# Designing a minibinder against a Paracoccaceae protein-tyrosine-phosphatase

The binder covers a patch of loops and helices on a protein-tyrosine-phosphatase from Paracoccaceae, where a tryptophan, a leucine and two adjacent tyrosines lie among polar and charged side chains.

The target sequence, which may be one domain of the protein: MRILFLCLGNICRSPAAEGVFRKLAAEAGLAVKADSAGTGDWHAGEPPYGPMQAAARARGYDLAALRARQIRAADFAEFELILAMDSQNLRDARRIAPKGARAELRLFLQNEKGSQDVPDPYYTRDFDGCLDLIEAGARRLIAELQLLQ

The starting design, a 94-residue minibinder: QPEENLSPEEREKRKKARKEFKKVAKKFEEENGIDPDEPVDVHEGARYASYLLSQLDLDYSSEEAQDIVKEAAAANGGKKLTRQQVAEFVQKKI

Modelled complex:
Amino acid sequence: MRILFLCLGNICRSPAAEGVFRKLAAEAGLAVKADSAGTGDWHAGEPPYGPMQAAARARGYDLAALRARQIRAADFAEFELILAMDSQNLRDARRIAPKGARAELRLFLQNEKGSQDVPDPYYTRDFDGCLDLIEAGARRLIAELQLLQ
Amino acid sequence: QPEENLSPEEREKRKKARKEFKKVAKKFEEENGIDPDEPVDVHEGARYASYLLSQLDLDYSSEEAQDIVKEAAAANGGKKLTRQQVAEFVQKKI
């Protein structure tokens, strides 16, 4: 299974989700591939935001090799699951999705009880709170995927 | 974005958002320690506009937010906008 994490700039939320999920999925023995992208292009080629990298590294997640990119129409054929960090990311992804695309597109923090956005720490400056939500979401996703195996 | 293509519910959402925009933006600035007088380039302005529109749960794309801010920057003679000026221009366009 191939999973794409999507946020606005691909320098905070989605690279953190990729790094966290990749590590936790490997520890759980899941054969999954992860990537991340942004809906905007203005950070393309940039590494993750320094404070996000520092907060992630303090928890054992190394994001240093990741580079920002914009989501493209081809991603809807390459990934089975596209997980948007917030509702605007989800709407932006829907606008570019090719007609008949088979990728499942939903919020990262969506469950049977409802849905929740991951707030953008680029503005809130709460990188630890962001990582708390991302870790909880990643563990839930891993549990979901384990049930499918 | 043509207003005639919006559902009645979305049109009412926009009308409400226009009325409450300053209150929402001010609350957001206070909660996050955002300086409304900080000058921003077009890239940061577009990111901020995208974020503000998302907080209002409006159906705007990130590309539409970029276009709003590019227009605002051009109207400002190429000078940097403050965050407050970005918010005011966004409010005017919704």

At the start, the binder's helix 2 lies against target L8, W42, Q88, D120, Y122 and Y123. The following loop and the beginning of helix 3 meet target R91, D92 and R95. Every structure and outcome here is a computed prediction, and none comes from an experiment. Each mutant is made from the incumbent, the best design so far, and compared with it.

## 1. R47Q and D59L

Binder R47, in helix 2, rests against target L8, W42, Y122 and Y123 and forms a salt bridge with D120. Binder D59, in the loop, pairs with target R91. Changing them to glutamine and leucine is predicted to destabilize the complex. The mutant cannot be placed reliably on the target. Removing two charge pairs is a plausible cause, though either mutation could be responsible.

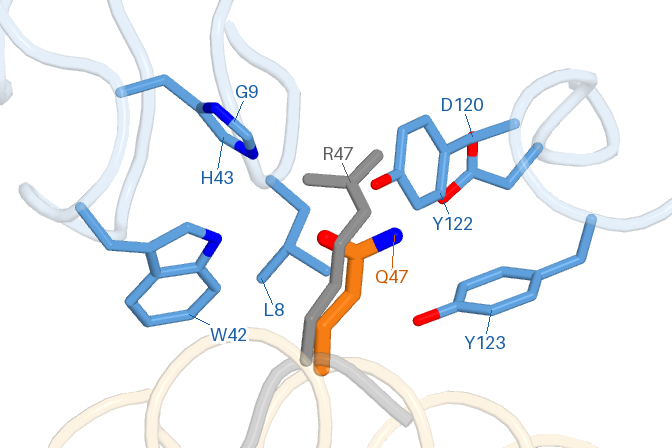
R47Q laid onto the earlier design's pose, with the old side chain gray, the new one orange, and target L8, W42, D120, Y122 and Y123 among the residues in blue. Dashes in these pictures mark polar contacts in a single prediction; some don't hold up in repeat predictions, and the text doesn't count them.

## 2. D57L and Y60Q

In the binder's loop, D57 forms a salt bridge with target R91, while Y60 only grazes target Q88 and D92. The double mutation is predicted to be damaging. No dependable binding arrangement emerges, perhaps because the loop needs the charge pair, the tyrosine's bulk, or both.

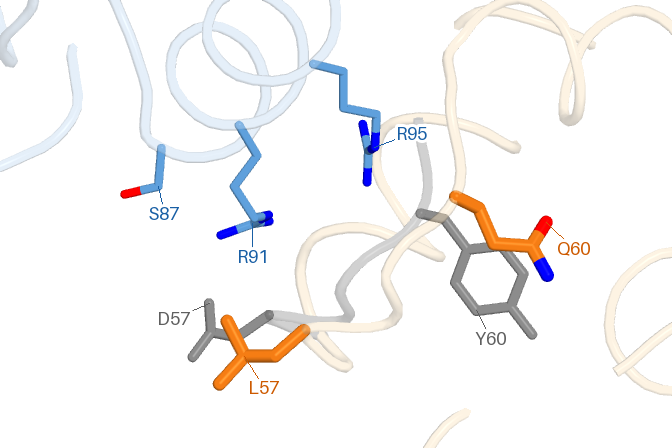
D57L and Y60Q with target S87, R91 and R95.

## 3. K23E and H43G

Binder K23, in helix 1, has no lasting contact with the target, and binder H43, in helix 2, leans on target W42. These mutations are predicted to be tolerated, with no gain, so the incumbent stays. Glycine gives up most of the W42 contact, which suggests that the histidine ring is dispensable in this design.

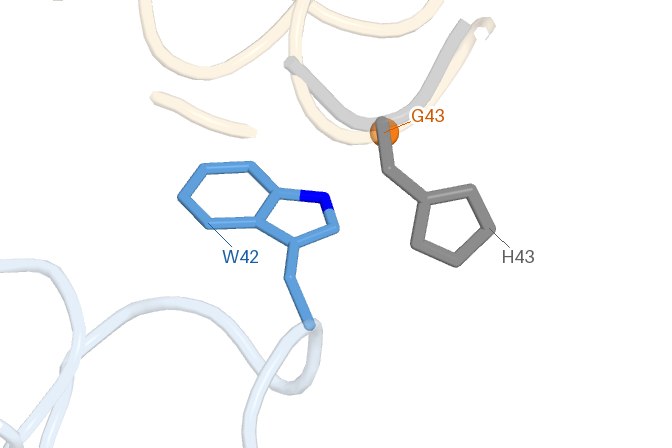
Binder H43G with target W42.

## 4. R83F

Binder R83, in helix 4, makes only glancing contact with target Y123. Phenylalanine here is predicted to destabilize the complex. The mutant's placement is uncertain, and so faint an original contact does not explain the result.

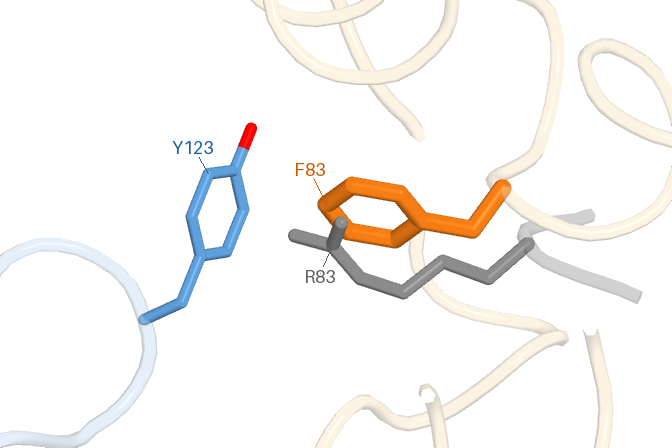
R83F with target Y123.

## 5. R47Y and Q66S

Binder R47 pairs with target D120 amid L8, W42, Y122 and Y123, while binder Q66, in helix 3, brushes target W42. Tyrosine and serine in their places are predicted to stabilize the complex greatly, and this mutant becomes the incumbent.

Y47 keeps the arginine's packing partners, adds target H43 and hydrogen-bonds to D120. S66 hydrogen-bonds to target W42, which binder S50 now also touches. Binder N32 loses target T124, and binder Y48 loses its backbone hydrogen bond to target Y123. A ring with a polar tip probably suits this aromatic site and its aspartate, but the two mutations share the credit.

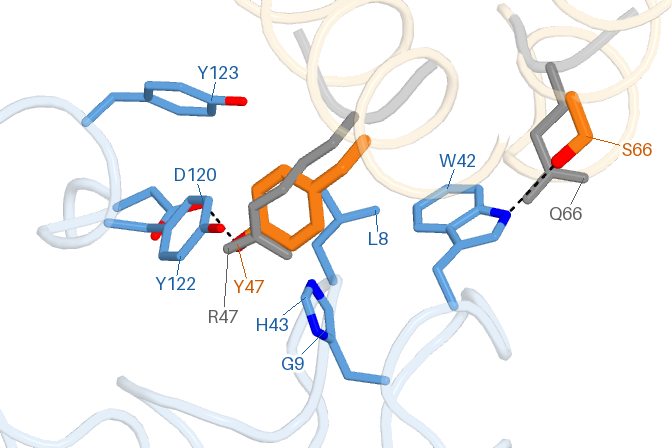
R47Y and Q66S with target L8, W42, H43, D120, Y122 and Y123.

## 6. S61W

The binder's loop residue S61 sits against target R95. Tryptophan is predicted to be damaging. It still touches R95, and binder E64 gains a salt bridge there, but binder D59 loses its bridge to target R91. The large ring may shift the loop unfavorably.

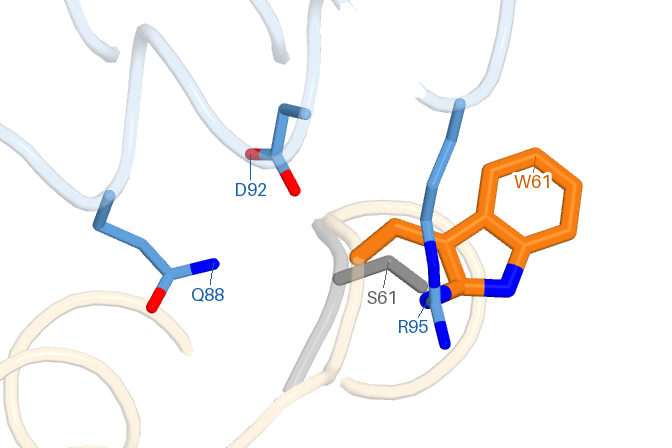
S61W with target Q88, D92 and R95.

## 7. H43K and Y47R

In the incumbent, binder H43 touches target W42 and hydrogen-bonds to its backbone, while binder Y47 fills the aromatic site beside target D120. Introducing lysine and restoring arginine is predicted to destabilize the complex.

K43 forms a salt bridge with target E46 but lacks the backbone bond. R47 regains its bridge to D120 but no longer reaches target H43, and binder S50 loses target L8 and W42. The added salt bridges, and two backbone hydrogen bonds gained elsewhere, apparently fail to repay these losses.

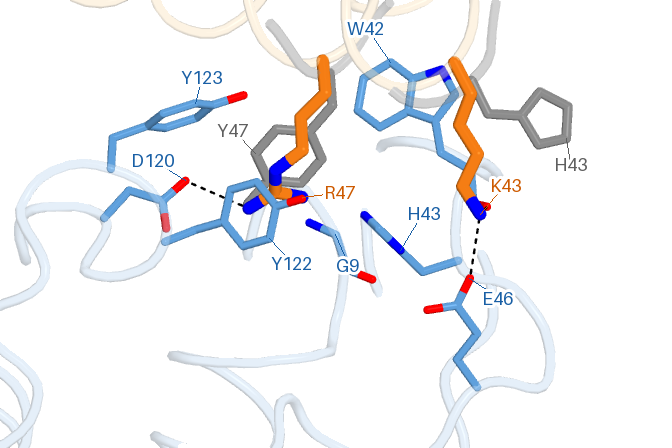
Binder H43K and Y47R with target W42, H43, E46, D120, Y122 and Y123.

## 8. H43K and S50H

Both positions lie in the binder's helix 2, where H43 holds target W42 and the small S50 fits against target L8 and W42. This combination is predicted to be damaging.

Here K43 keeps the backbone bond and pairs with target E46. H50 adds contact with target Q88 and a hydrogen bond to D92, while binder S62 loses its backbone bond to D92. The histidine may compete with S62, although H43K, present in both this mutant and the previous one, could also be at fault.

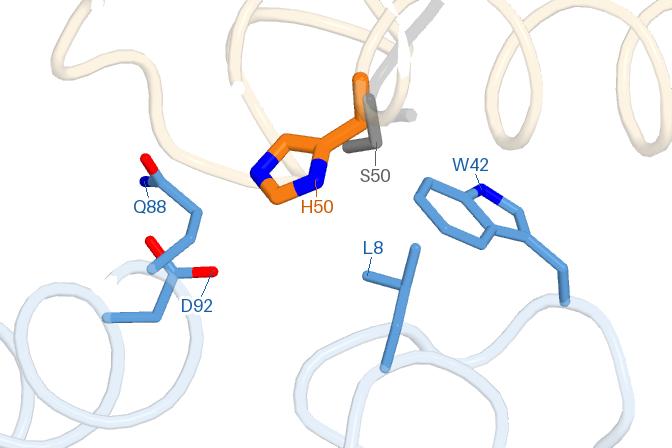
S50H with target L8, W42, Q88 and D92.

## 9. S62P

Binder S62, at the start of helix 3, hydrogen-bonds to target T39 and D92 and touches W42. Proline is predicted to be highly advantageous and is carried forward.

P62 gives up those hydrogen bonds and nestles against target T39, G40, W42 and D92. Binder D59 gains a hydrogen bond to target Q88, although it also nears the like-charged D92. Proline often suits a helix's first turn, and here it probably stiffens the backbone while offering a compact nonpolar surface.

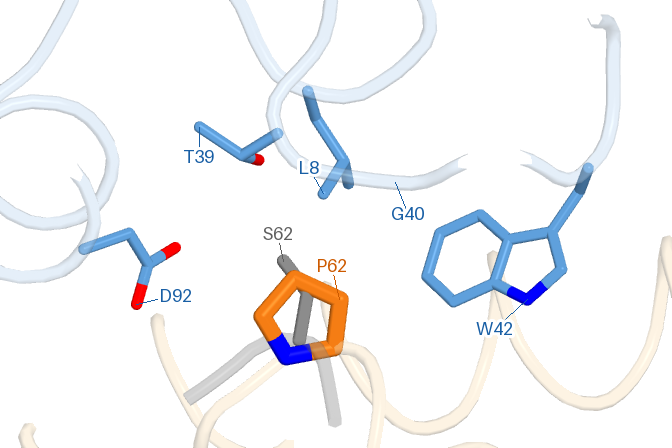
S62P with target L8, T39, G40, W42 and D92.

## 10. F28L and S54K

Binder F28, in helix 1, contacts target Y123, and binder S54, in helix 2, contacts target Q88. Together the mutations are predicted to stabilize the complex, giving a new incumbent.

L28 has no persistent target contact, whereas K54 extends along target D86 and Q88 and forms a salt bridge with D117. Elsewhere, binder Y47 settles against target D120, binder P62 reaches target L8, and binder Y48 recovers its backbone bond to target Y123. Lysine's reach is a likely contributor, but its effect is not separated from that of F28L.

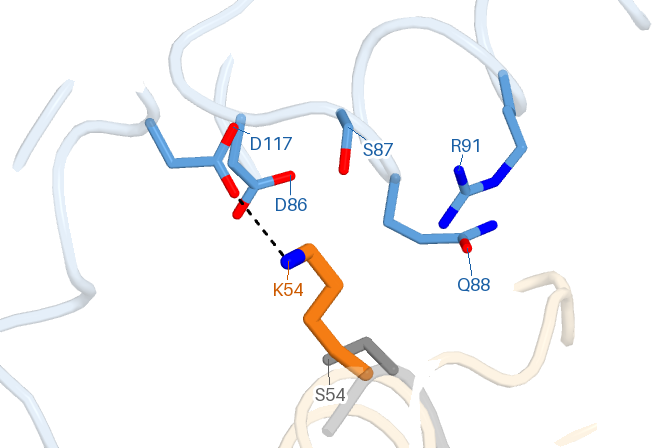
S54K with target D86, Q88 and D117.

## 11. Y60F

The binder's loop residue Y60 now makes a backbone hydrogen bond with target Q88. Removing its hydroxyl is predicted to leave stability about unchanged, and the incumbent stands. F60 makes the same bond, so the hydroxyl appears unnecessary.

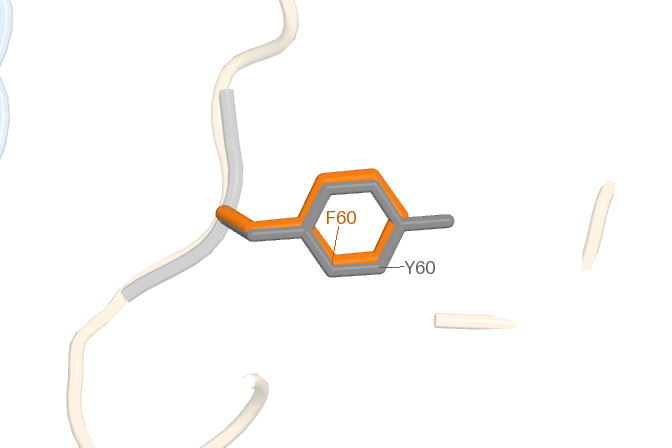
Y60F, with no target residue near enough to be drawn.

## 12. K54V and L58F

Binder K54 spans target D86, Q88 and D117, while L58, in the binder's loop, just skims Q88. The prediction for this pair is severe destabilization of the complex.

V54 retains only Q88, and F58 remains marginal. Binder I34 gains contact with target Y123. Valine's short, branched side chain may cost both reach and helix stability, though phenylalanine could also disturb the loop.

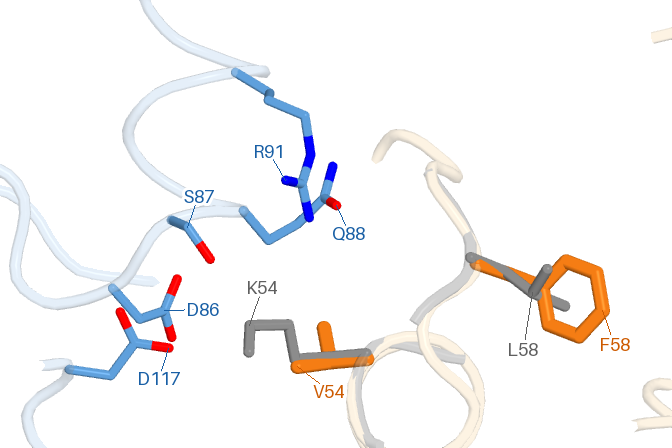
K54V and L58F with target D86, Q88, R91 and D117.

## 13. P62K

Binder P62 is tucked against target L8, T39, G40 and W42. Lysine is predicted to be very damaging. The mutant has no trustworthy position on the target, plausibly because a long, charged side chain supplies neither proline's rigidity nor its compact fit.

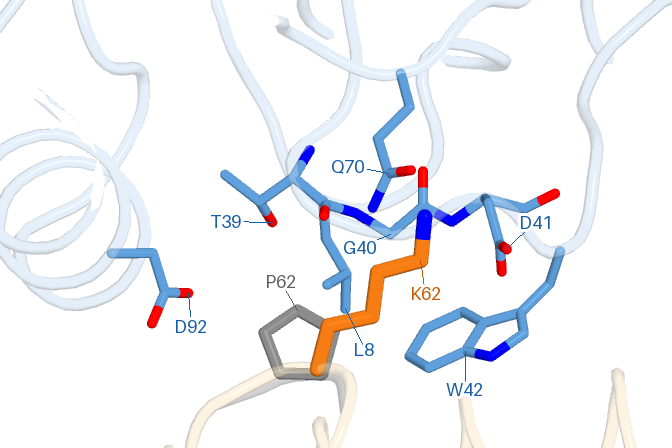
P62K laid onto the earlier design's pose, with target L8, T39, G40, W42 and D92.

## 14. Y47H and Y48F

Binder Y47 occupies the aromatic site and hydrogen-bonds to target D120. Its neighbor Y48 meets target Y123 through packing and a backbone hydrogen bond. The mutations are predicted to be tolerated, but bring no advantage and are not kept.

H47 retains most of the packing and hydrogen-bonds to target H43 and D120, while F48 preserves both Y123 contacts. Position 47 thus seems to accept another polar ring, and position 48 seems not to need its hydroxyl.

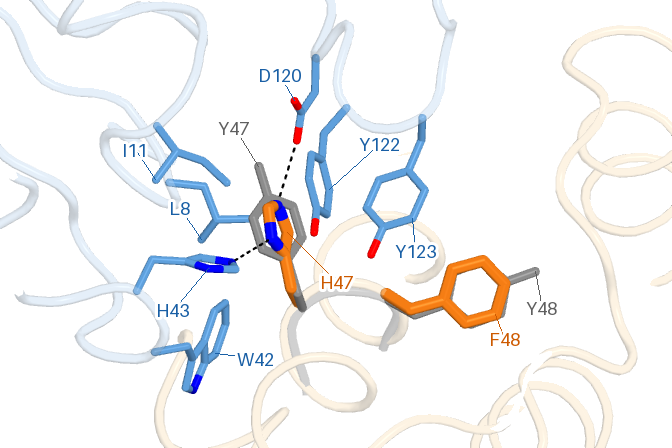
Y47H and Y48F with target L8, W42, H43, D120, Y122 and Y123.

## 15. K54M

Binder K54 lies along target D86 and Q88, with its charge paired to D117. Methionine is predicted to be neutral in effect, so lysine stays. M54 keeps the packing without the salt bridge, suggesting that a long, flexible side chain matters more here than charge.

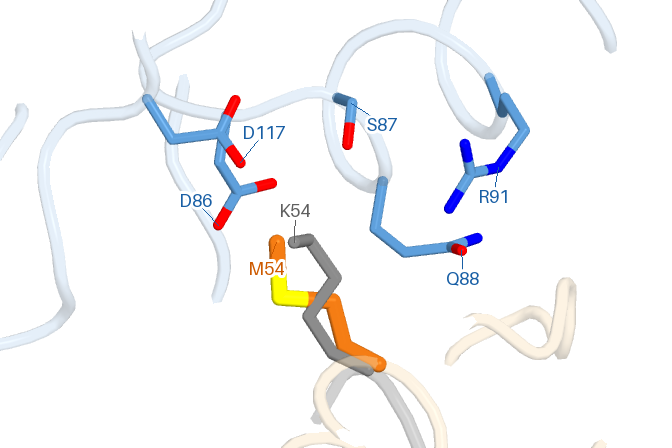
K54M with target D86, Q88 and D117.

## 16. N32M and K54W

Binder N32, in helix 1, touches target Y123 and T124, and binder K54 engages target D86, Q88 and D117. This mutant is predicted to destabilize the complex.

Both new residues keep the old packing partners, but the D117 bridge goes. So do the packing of binder Y47 on target D120, that of binder S50 on target L8, and the hydrogen bond from binder D59 to target Q88, which bonds to S50 instead. Since methionine at 54 manages without the bridge, tryptophan's bulk or N32M is the likelier cause.

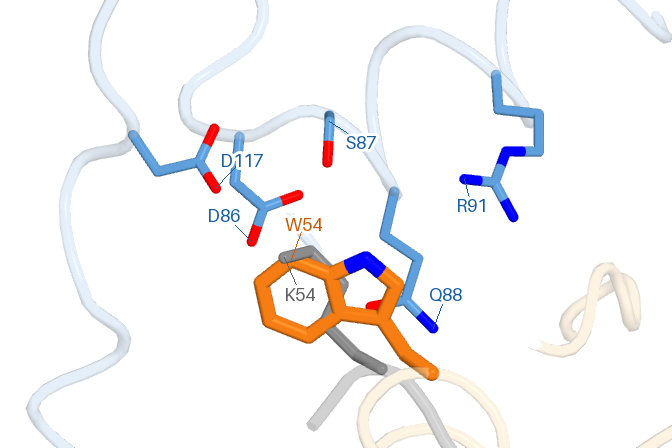
K54W with target D86, Q88 and D117.

## 17. H43I and R83S

Binder H43 lies against target W42 and bonds to its backbone, while binder R83 scarcely reaches target Y123. Replacing both is predicted to be damaging.

I43 keeps the packing but loses the hydrogen bond, and S83 has no regular contact. Binder S50 loses target L8, although binder N32 and I34 gain contacts with target T124 and Y123, respectively. The missing bond may matter, but glycine at 43 is tolerated in the starting design. Both mutants that replace R83 fare poorly, so it may have a role that its contacts do not reveal.

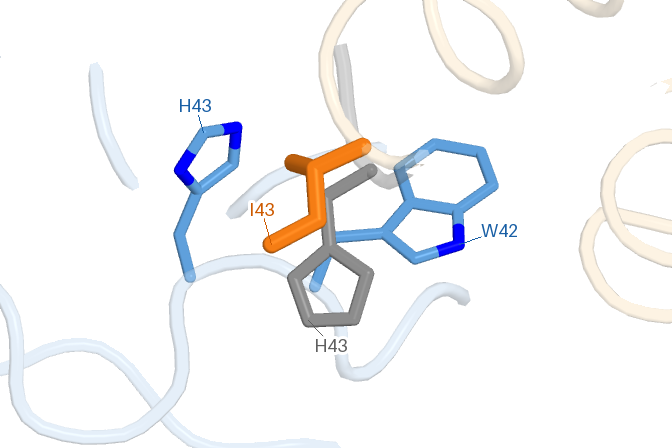
Binder H43I with target W42 and H43.

## The resulting design and what the target wants

The best design overall is mutant 10, which carries F28L, R47Y, S54K, S62P and Q66S. Its interface is modelled with confidence, and its complex is predicted to be far more stable than the starting one.

Its sequence: QPEENLSPEEREKRKKARKEFKKVAKKLEEENGIDPDEPVDVHEGAYYASYLLKQLDLDYSPEEASDIVKEAAAANGGKKLTRQQVAEFVQKKI

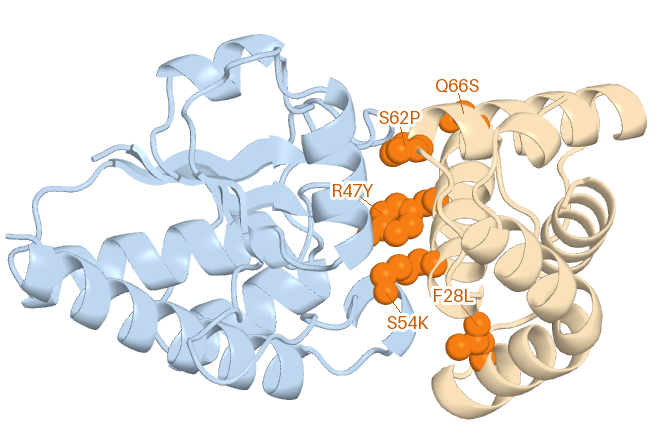
The whole final complex, with the target pale blue, the binder pale orange and side chains that differ from the start as orange spheres.

The predictions favor an interface carried by the binder's helix 2 and the start of helix 3. At binder position 47 they favor a polar ring, tyrosine or histidine, that packs among the target's aromatic residues and hydrogen-bonds to D120. Binder E44, Y48 and Y51 support it around target Y122 and Y123. At binder position 54, a long, unbranched lysine or methionine suits target D86 and Q88. Proline at 62, against target T39, G40 and W42, is the clearest single gain. Binder H43, S50 and S66 also surround W42, though their separate contributions are unresolved.

The predictions argue against lysine at 62, tryptophan at 61 and phenylalanine at 83. Less certainly, because the evidence comes from paired mutations, they disfavor valine or tryptophan at 54, lysine or isoleucine at 43, histidine at 50, and leucine in place of the loop aspartates that face target R91.